Designing a nanobody against ribosomal RNA large subunit methyltransferase H

The target is ribosomal RNA large subunit methyltransferase H from the Terrabacteria group: MKIIAVGKIKKKYFLDGIDFYKKQISKLDIIEVRQSNIEKEGKDILAKISERDYVIALDIKGMKYDSESFSKKLEELKLNGNDIVFLIGGSLGLSDEVKNRANERLSFSDFTFPHELFRLILVEQIYRAESILLNKPYHK

The starting nanobody, numbered sequentially rather than by an antibody scheme, is: EVKLVESGGGLVQPGGSLRLSCAASGSISSYLVVGWYRQTPGKQRDLVADIIGEGLLIYGDSVKGRFTISRDNTKNTVYLQMNSLKPEDTAVYYCYGYSYSRGLYWGQGTQVTVSS

All structures and outcomes described here are model predictions, and none is an experimental measurement.

The first mutant changes glycine 53 to asparagine in CDR2 and underperforms the starting design in silico. Neither sequence is placed reliably on the target, so contacts cannot explain the difference. The starting design remains the reference, the best so far.

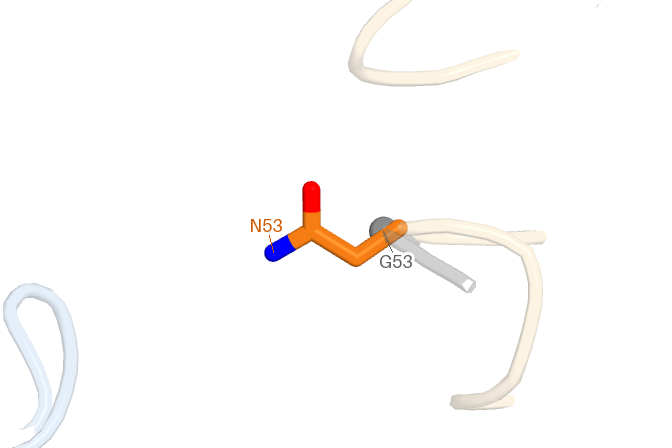
Glycine 53 to asparagine, with the old binder laid onto the new pose and no target residue near enough to draw; close-ups show old side chains in gray, new ones in orange and target residues in blue. Dashes in these pictures mark polar contacts in a single prediction; the description keeps to bonds found in a majority of the models.

With valine 33 to alanine in CDR1, predicted binding is much stronger. The nanobody now settles into a defined pose, with Ala33 against Ile121 on a target helix. A methyl group may fit this hydrophobic spot where branched valine is too bulky. This mutant becomes the reference.

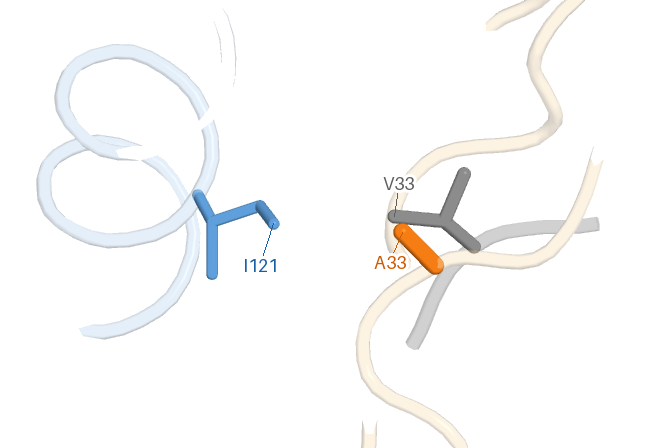
Valine 33 to alanine, with target Ile121.

Changing glutamate 54 to serine in CDR2 is expected to hurt badly. Glu54 forms a salt bridge with target Arg128 and lies against target Tyr138, to which it also makes a backbone hydrogen bond. Short, neutral serine cannot form the salt bridge, and the mutant has no dependable pose. Glu54 stays.

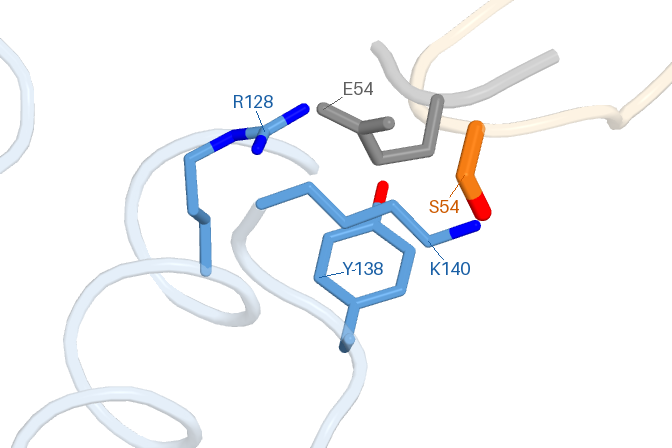
Glutamate 54 to serine, with target Arg128, Tyr138 and Lys140.

At the same position, glutamate 54 to proline underperforms the reference in silico. Pro54 still rests on target Tyr138, and binder Tyr100 gains a contact with target Ser67, but the salt bridge and backbone hydrogen bond are gone, which probably accounts for the cost. Since proline retains a pose without the charge, charge alone does not explain the larger drop with serine.

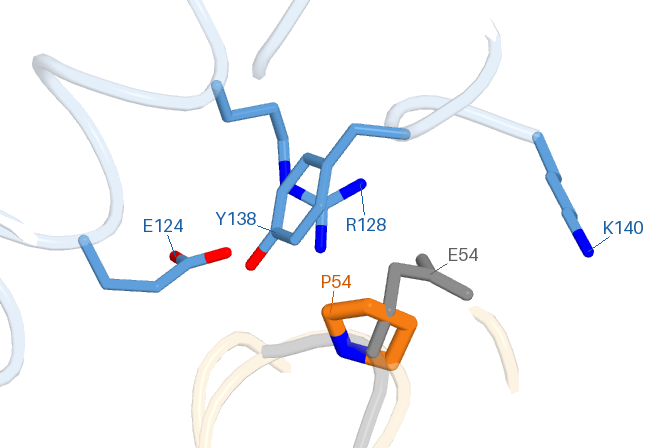
Glutamate 54 to proline, with target Glu124, Arg128, Tyr138 and Lys140.

Combining aspartate 50 to arginine in CDR2 with leucine 104 to threonine in CDR3 is expected to give a much weaker binder. In the reference, Asp50 only grazes target Phe14 and Leu117, while Leu104 lies on target Phe113 and makes a backbone hydrogen bond to target Ser109. The mutant's placement is uncertain. Arginine may crowd a hydrophobic patch, or threonine may cover Phe113 poorly, but the two effects cannot be separated. Neither replacement is kept.

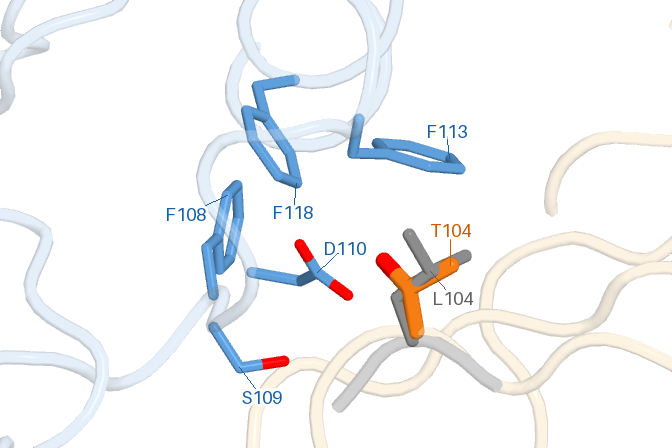
Leucine 104 to threonine, laid onto the earlier pose, with target Phe108, Ser109, Asp110, Phe113 and Phe118.

Two CDR3 replacements, tyrosine 98 to arginine and serine 101 to alanine, together make predicted binding far weaker. Tyr98 sits against target Phe108 and Ile121 and hydrogen-bonds to the Phe108 backbone, whereas Ser101 merely brushes target Lys64. No reliable pose remains. A charge among hydrophobic side chains is a plausible cause, though neither replacement is tested alone, and both are dropped.

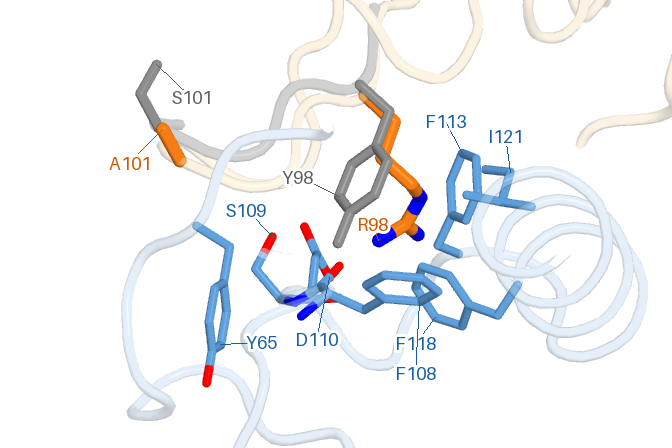
Tyrosine 98 to arginine and serine 101 to alanine, laid onto the earlier pose, with target residues including Phe108, Phe113 and Ile121.

The CDR3 replacement tyrosine 100 to isoleucine is expected to hurt. Tyr100 contacts target Tyr65, Asp66 and Gln125, with a hydrogen bond to the last. Ile100 reaches target Phe108 and Gln125 but loses the hydrogen bond and the other two contacts, and binder Leu32 comes away from target Ile121. This site seems to suit a broad ring with a polar group, so the tyrosine stays.

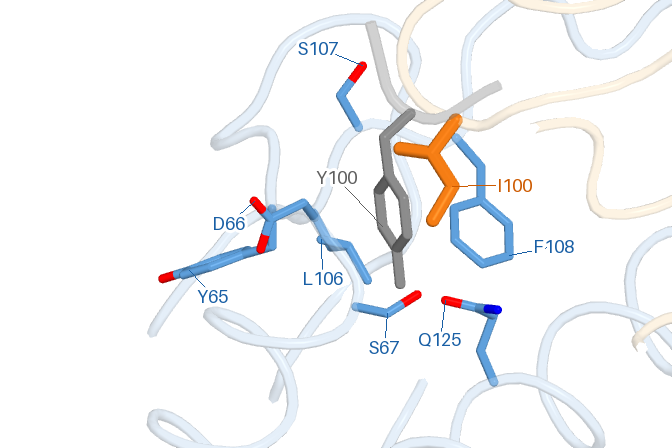
Tyrosine 100 to isoleucine, with target residues including Tyr65, Asp66, Phe108 and Gln125.

Shortening glutamate 54 to aspartate gives a mutant that underperforms by a wide margin in silico. The negative charge survives, yet the model can no longer place the nanobody with confidence. Being one methylene shorter, aspartate may fail to reach target Arg128 while the backbone holds target Tyr138. Glutamate is retained.

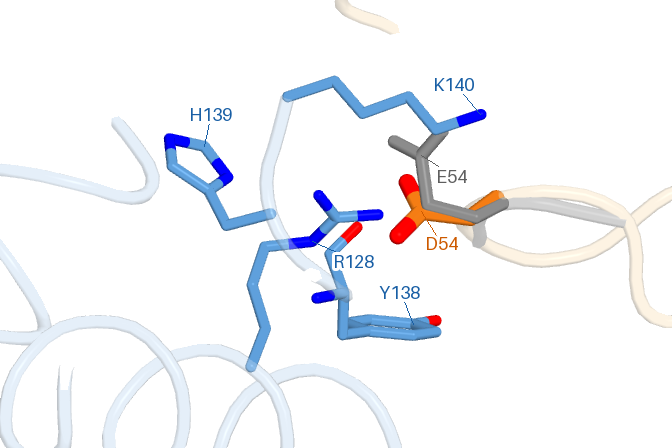
Glutamate 54 to aspartate, laid onto the earlier pose, with target Arg128, Tyr138, His139 and Lys140.

The mutant with glycine 55 to leucine in CDR2 is expected to be a stronger binder. Gly55 has no persistent target contact, but Leu55 nestles against target Phe20 and Tyr138 and makes a backbone hydrogen bond to target Tyr21. Its binder neighbor Leu56 gains its own backbone hydrogen bond to Tyr21 and a contact with target Leu120. Covering the aromatic patch probably helps seat the whole loop. This is the new reference.

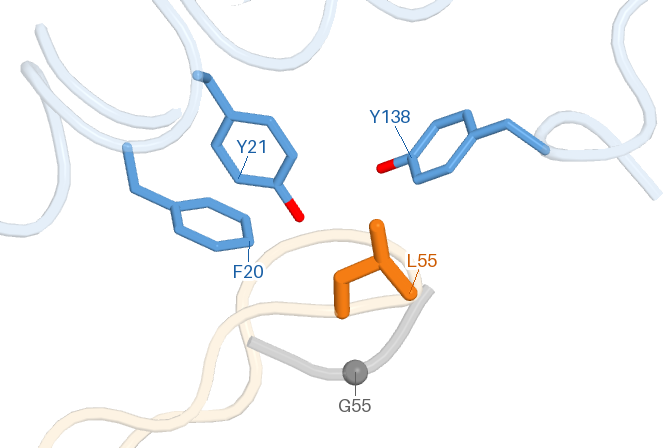
Glycine 55 to leucine, with target Phe20, Tyr21 and Tyr138.

When tyrosine 98 to leucine is paired with tyrosine 100 to serine, predicted binding is weaker. Leu98 keeps target Ile121 but trades target Phe108 and Phe118 for Phe113. Ser100 only skims target Phe108 and Ser109, giving up the tyrosine's contacts with Tyr65 and Asp66 and its hydrogen bond to Gln125. Target Ile121 also gains binder Ile52 as a partner and loses Ala33. Removing two rings likely leaves this surface underfilled, though the share of each is unknown. Both tyrosines stay.

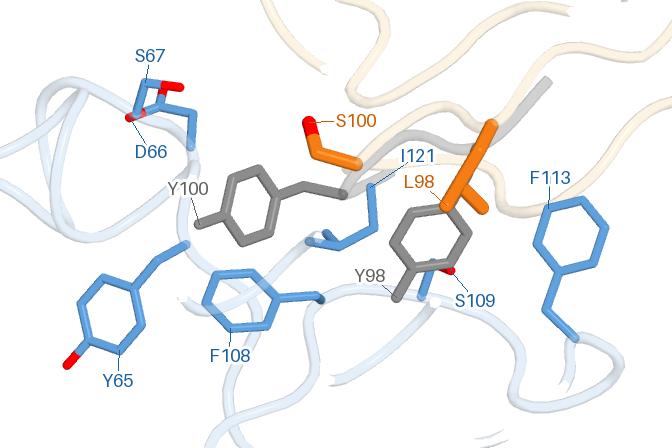
Tyrosine 98 to leucine and tyrosine 100 to serine, with target residues including Tyr65, Phe108, Phe113 and Ile121.

On its own, tyrosine 98 to tryptophan outperforms the reference in silico. Trp98 keeps target Phe108 and Ile121 and exchanges Phe118 for Gln125. Binder Tyr37, in the framework, now meets target Pro114 and Leu117, and binder Tyr100 reaches target Phe70, while binder Leu32 loses Ile121 and Gln125. The larger ring seems to fill this mostly hydrophobic site better and to adjust how the nanobody sits. Trp98 joins the reference.

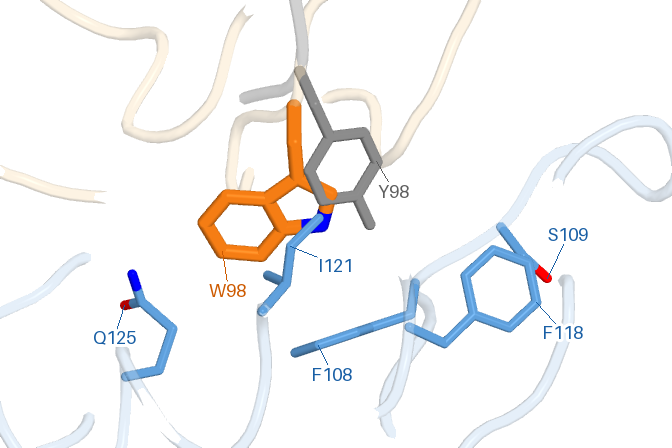
Tyrosine 98 to tryptophan, with target Phe108, Ser109, Phe118, Ile121 and Gln125.

Tyrosine 100 to tryptophan together with leucine 104 to isoleucine is expected to help. Trp100 preserves the tyrosine's contacts with target Tyr65, Asp66, Phe70 and Gln125, including the hydrogen bond to Gln125, and adds Leu106 and Phe108. Ile104 lies on target Phe113 as leucine did, and binder Trp106 loses a hydrogen bond to target Thr112. The wider reach of the indole could explain the gain, but only the pair is tested. Both pass into the reference.

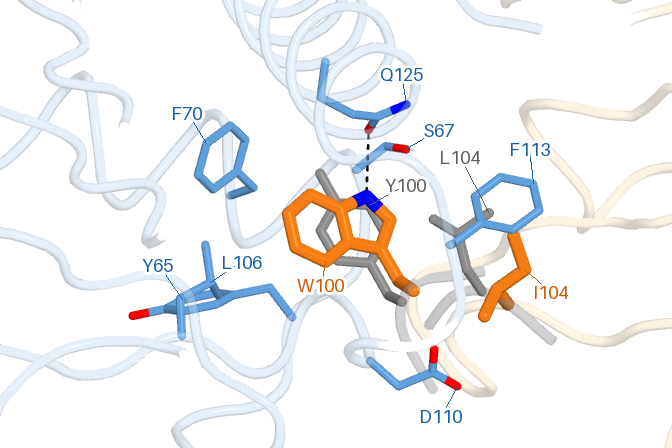
Tyrosine 100 to tryptophan and leucine 104 to isoleucine, with target residues including Tyr65, Phe70, Leu106, Phe113 and Gln125.

Replacing aspartate 50 with asparagine is expected to give a weaker binder. Both side chains make only glancing contact with target Phe14 and Leu117, so the contacts do not explain the result. Asp50 is kept.

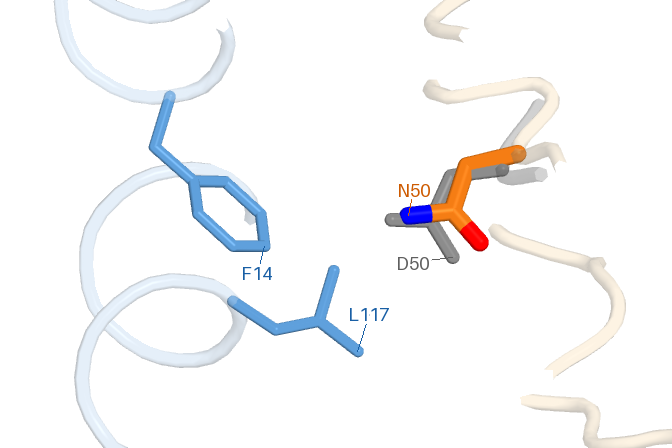
Aspartate 50 to asparagine, with target Phe14 and Leu117.

With leucine 32 to valine in CDR1, predicted binding is essentially unchanged. Leu32 leans on target Arg128, whereas Val32 meets target Gln125, and binder Ile104 picks up target Asp110. The position appears to accept either aliphatic side chain, and the reference keeps leucine.

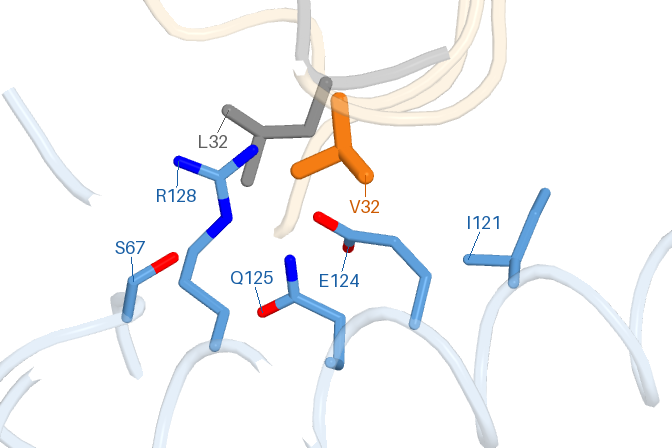
Leucine 32 to valine, with target residues including Gln125 and Arg128.

A mutant carrying tryptophan 100 to leucine and glycine 103 to asparagine, both in CDR3, underperforms severely in silico. Leu100 is only loosely in touch with target Tyr65, Ser67 and Gln125, and the hydrogen bond is gone. Asn103 lacks even the glycine's slight contact with target Phe108. Binder Leu32 and Trp98 find new partners, but Ala33 leaves target Ile121, and Tyr37 and Tyr96 leave target Leu117. The result fits a preference for a large ring at 100, although Asn103 may also distort the loop. Neither is adopted.

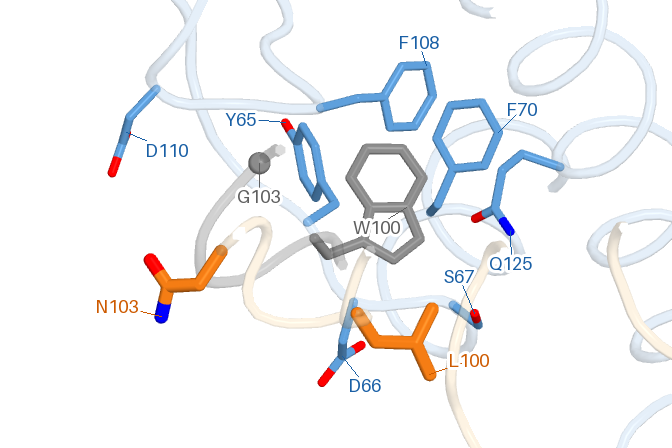
Tryptophan 100 to leucine and glycine 103 to asparagine, with target residues including Tyr65, Phe70, Phe108 and Gln125.

Predicted binding is much weaker with glycine 53 to glutamine. Gly53 lies just within reach of target Tyr21, Glu124, Arg128 and Tyr138, and with glutamine there the nanobody has no well-defined pose. As asparagine also fared worse, the loop may lack room for a side chain or need a backbone shape that glycine allows. The reference is unchanged.

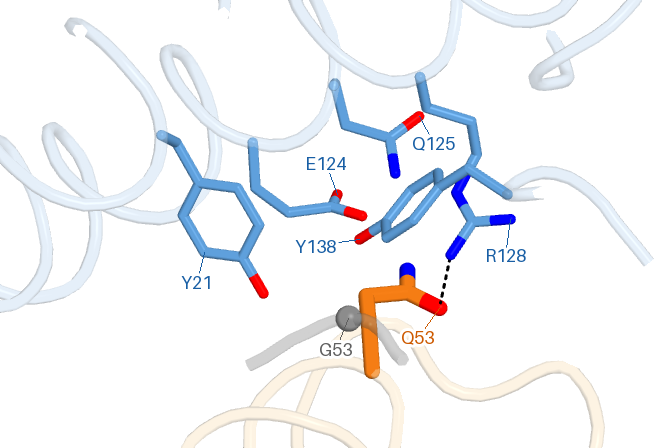
Glycine 53 to glutamine, with target Tyr21, Glu124, Gln125, Arg128 and Tyr138.

The best design overall carries Ala33, Leu55, Trp98, Trp100 and Ile104. It has a confidently modelled interface and far outperforms the starting nanobody in silico. Its sequence is: EVKLVESGGGLVQPGGSLRLSCAASGSISSYLAVGWYRQTPGKQRDLVADIIGELLLIYGDSVKGRFTISRDNTKNTVYLQMNSLKPEDTAVYYCYGWSWSRGIYWGQGTQVTVSS

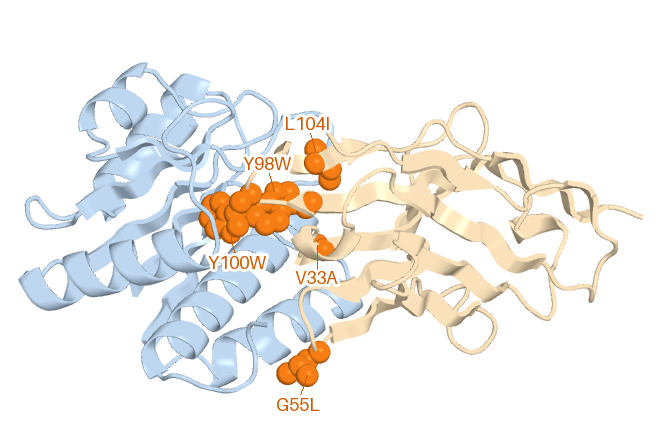
The final complex, with the target in pale blue, the binder in pale orange and side chains that differ from the start as orange spheres.

The predictions favor a binder that covers this target's hydrophobic and aromatic surface and anchors itself with a few polar bonds. In CDR3, they favor large aromatic side chains that can also hydrogen-bond: Trp98 against target Phe108 and Ile121, bonding to the Phe108 backbone, and Trp100 across target Tyr65, Phe70 and Leu106, bonding to Gln125. Binder Tyr96, Ile104 and Trp106 gather around target Phe113, while framework Tyr37 covers target Pro114 and Leu117. In CDR1, small Ala33 suits target Ile121, and position 32 takes leucine or valine.

In CDR2, the predictions favor glycine at 53, a full-length glutamate at 54 for salt bridges to target Arg128 and Lys140, and leucine at 55, which joins Leu56 against target Phe20 and Tyr21. They argue against amide side chains at 53, serine, proline or aspartate at 54, asparagine at 50, and smaller non-aromatic residues at 100. Arginine at 50 or 98 is also suspect, though each appears only alongside another replacement.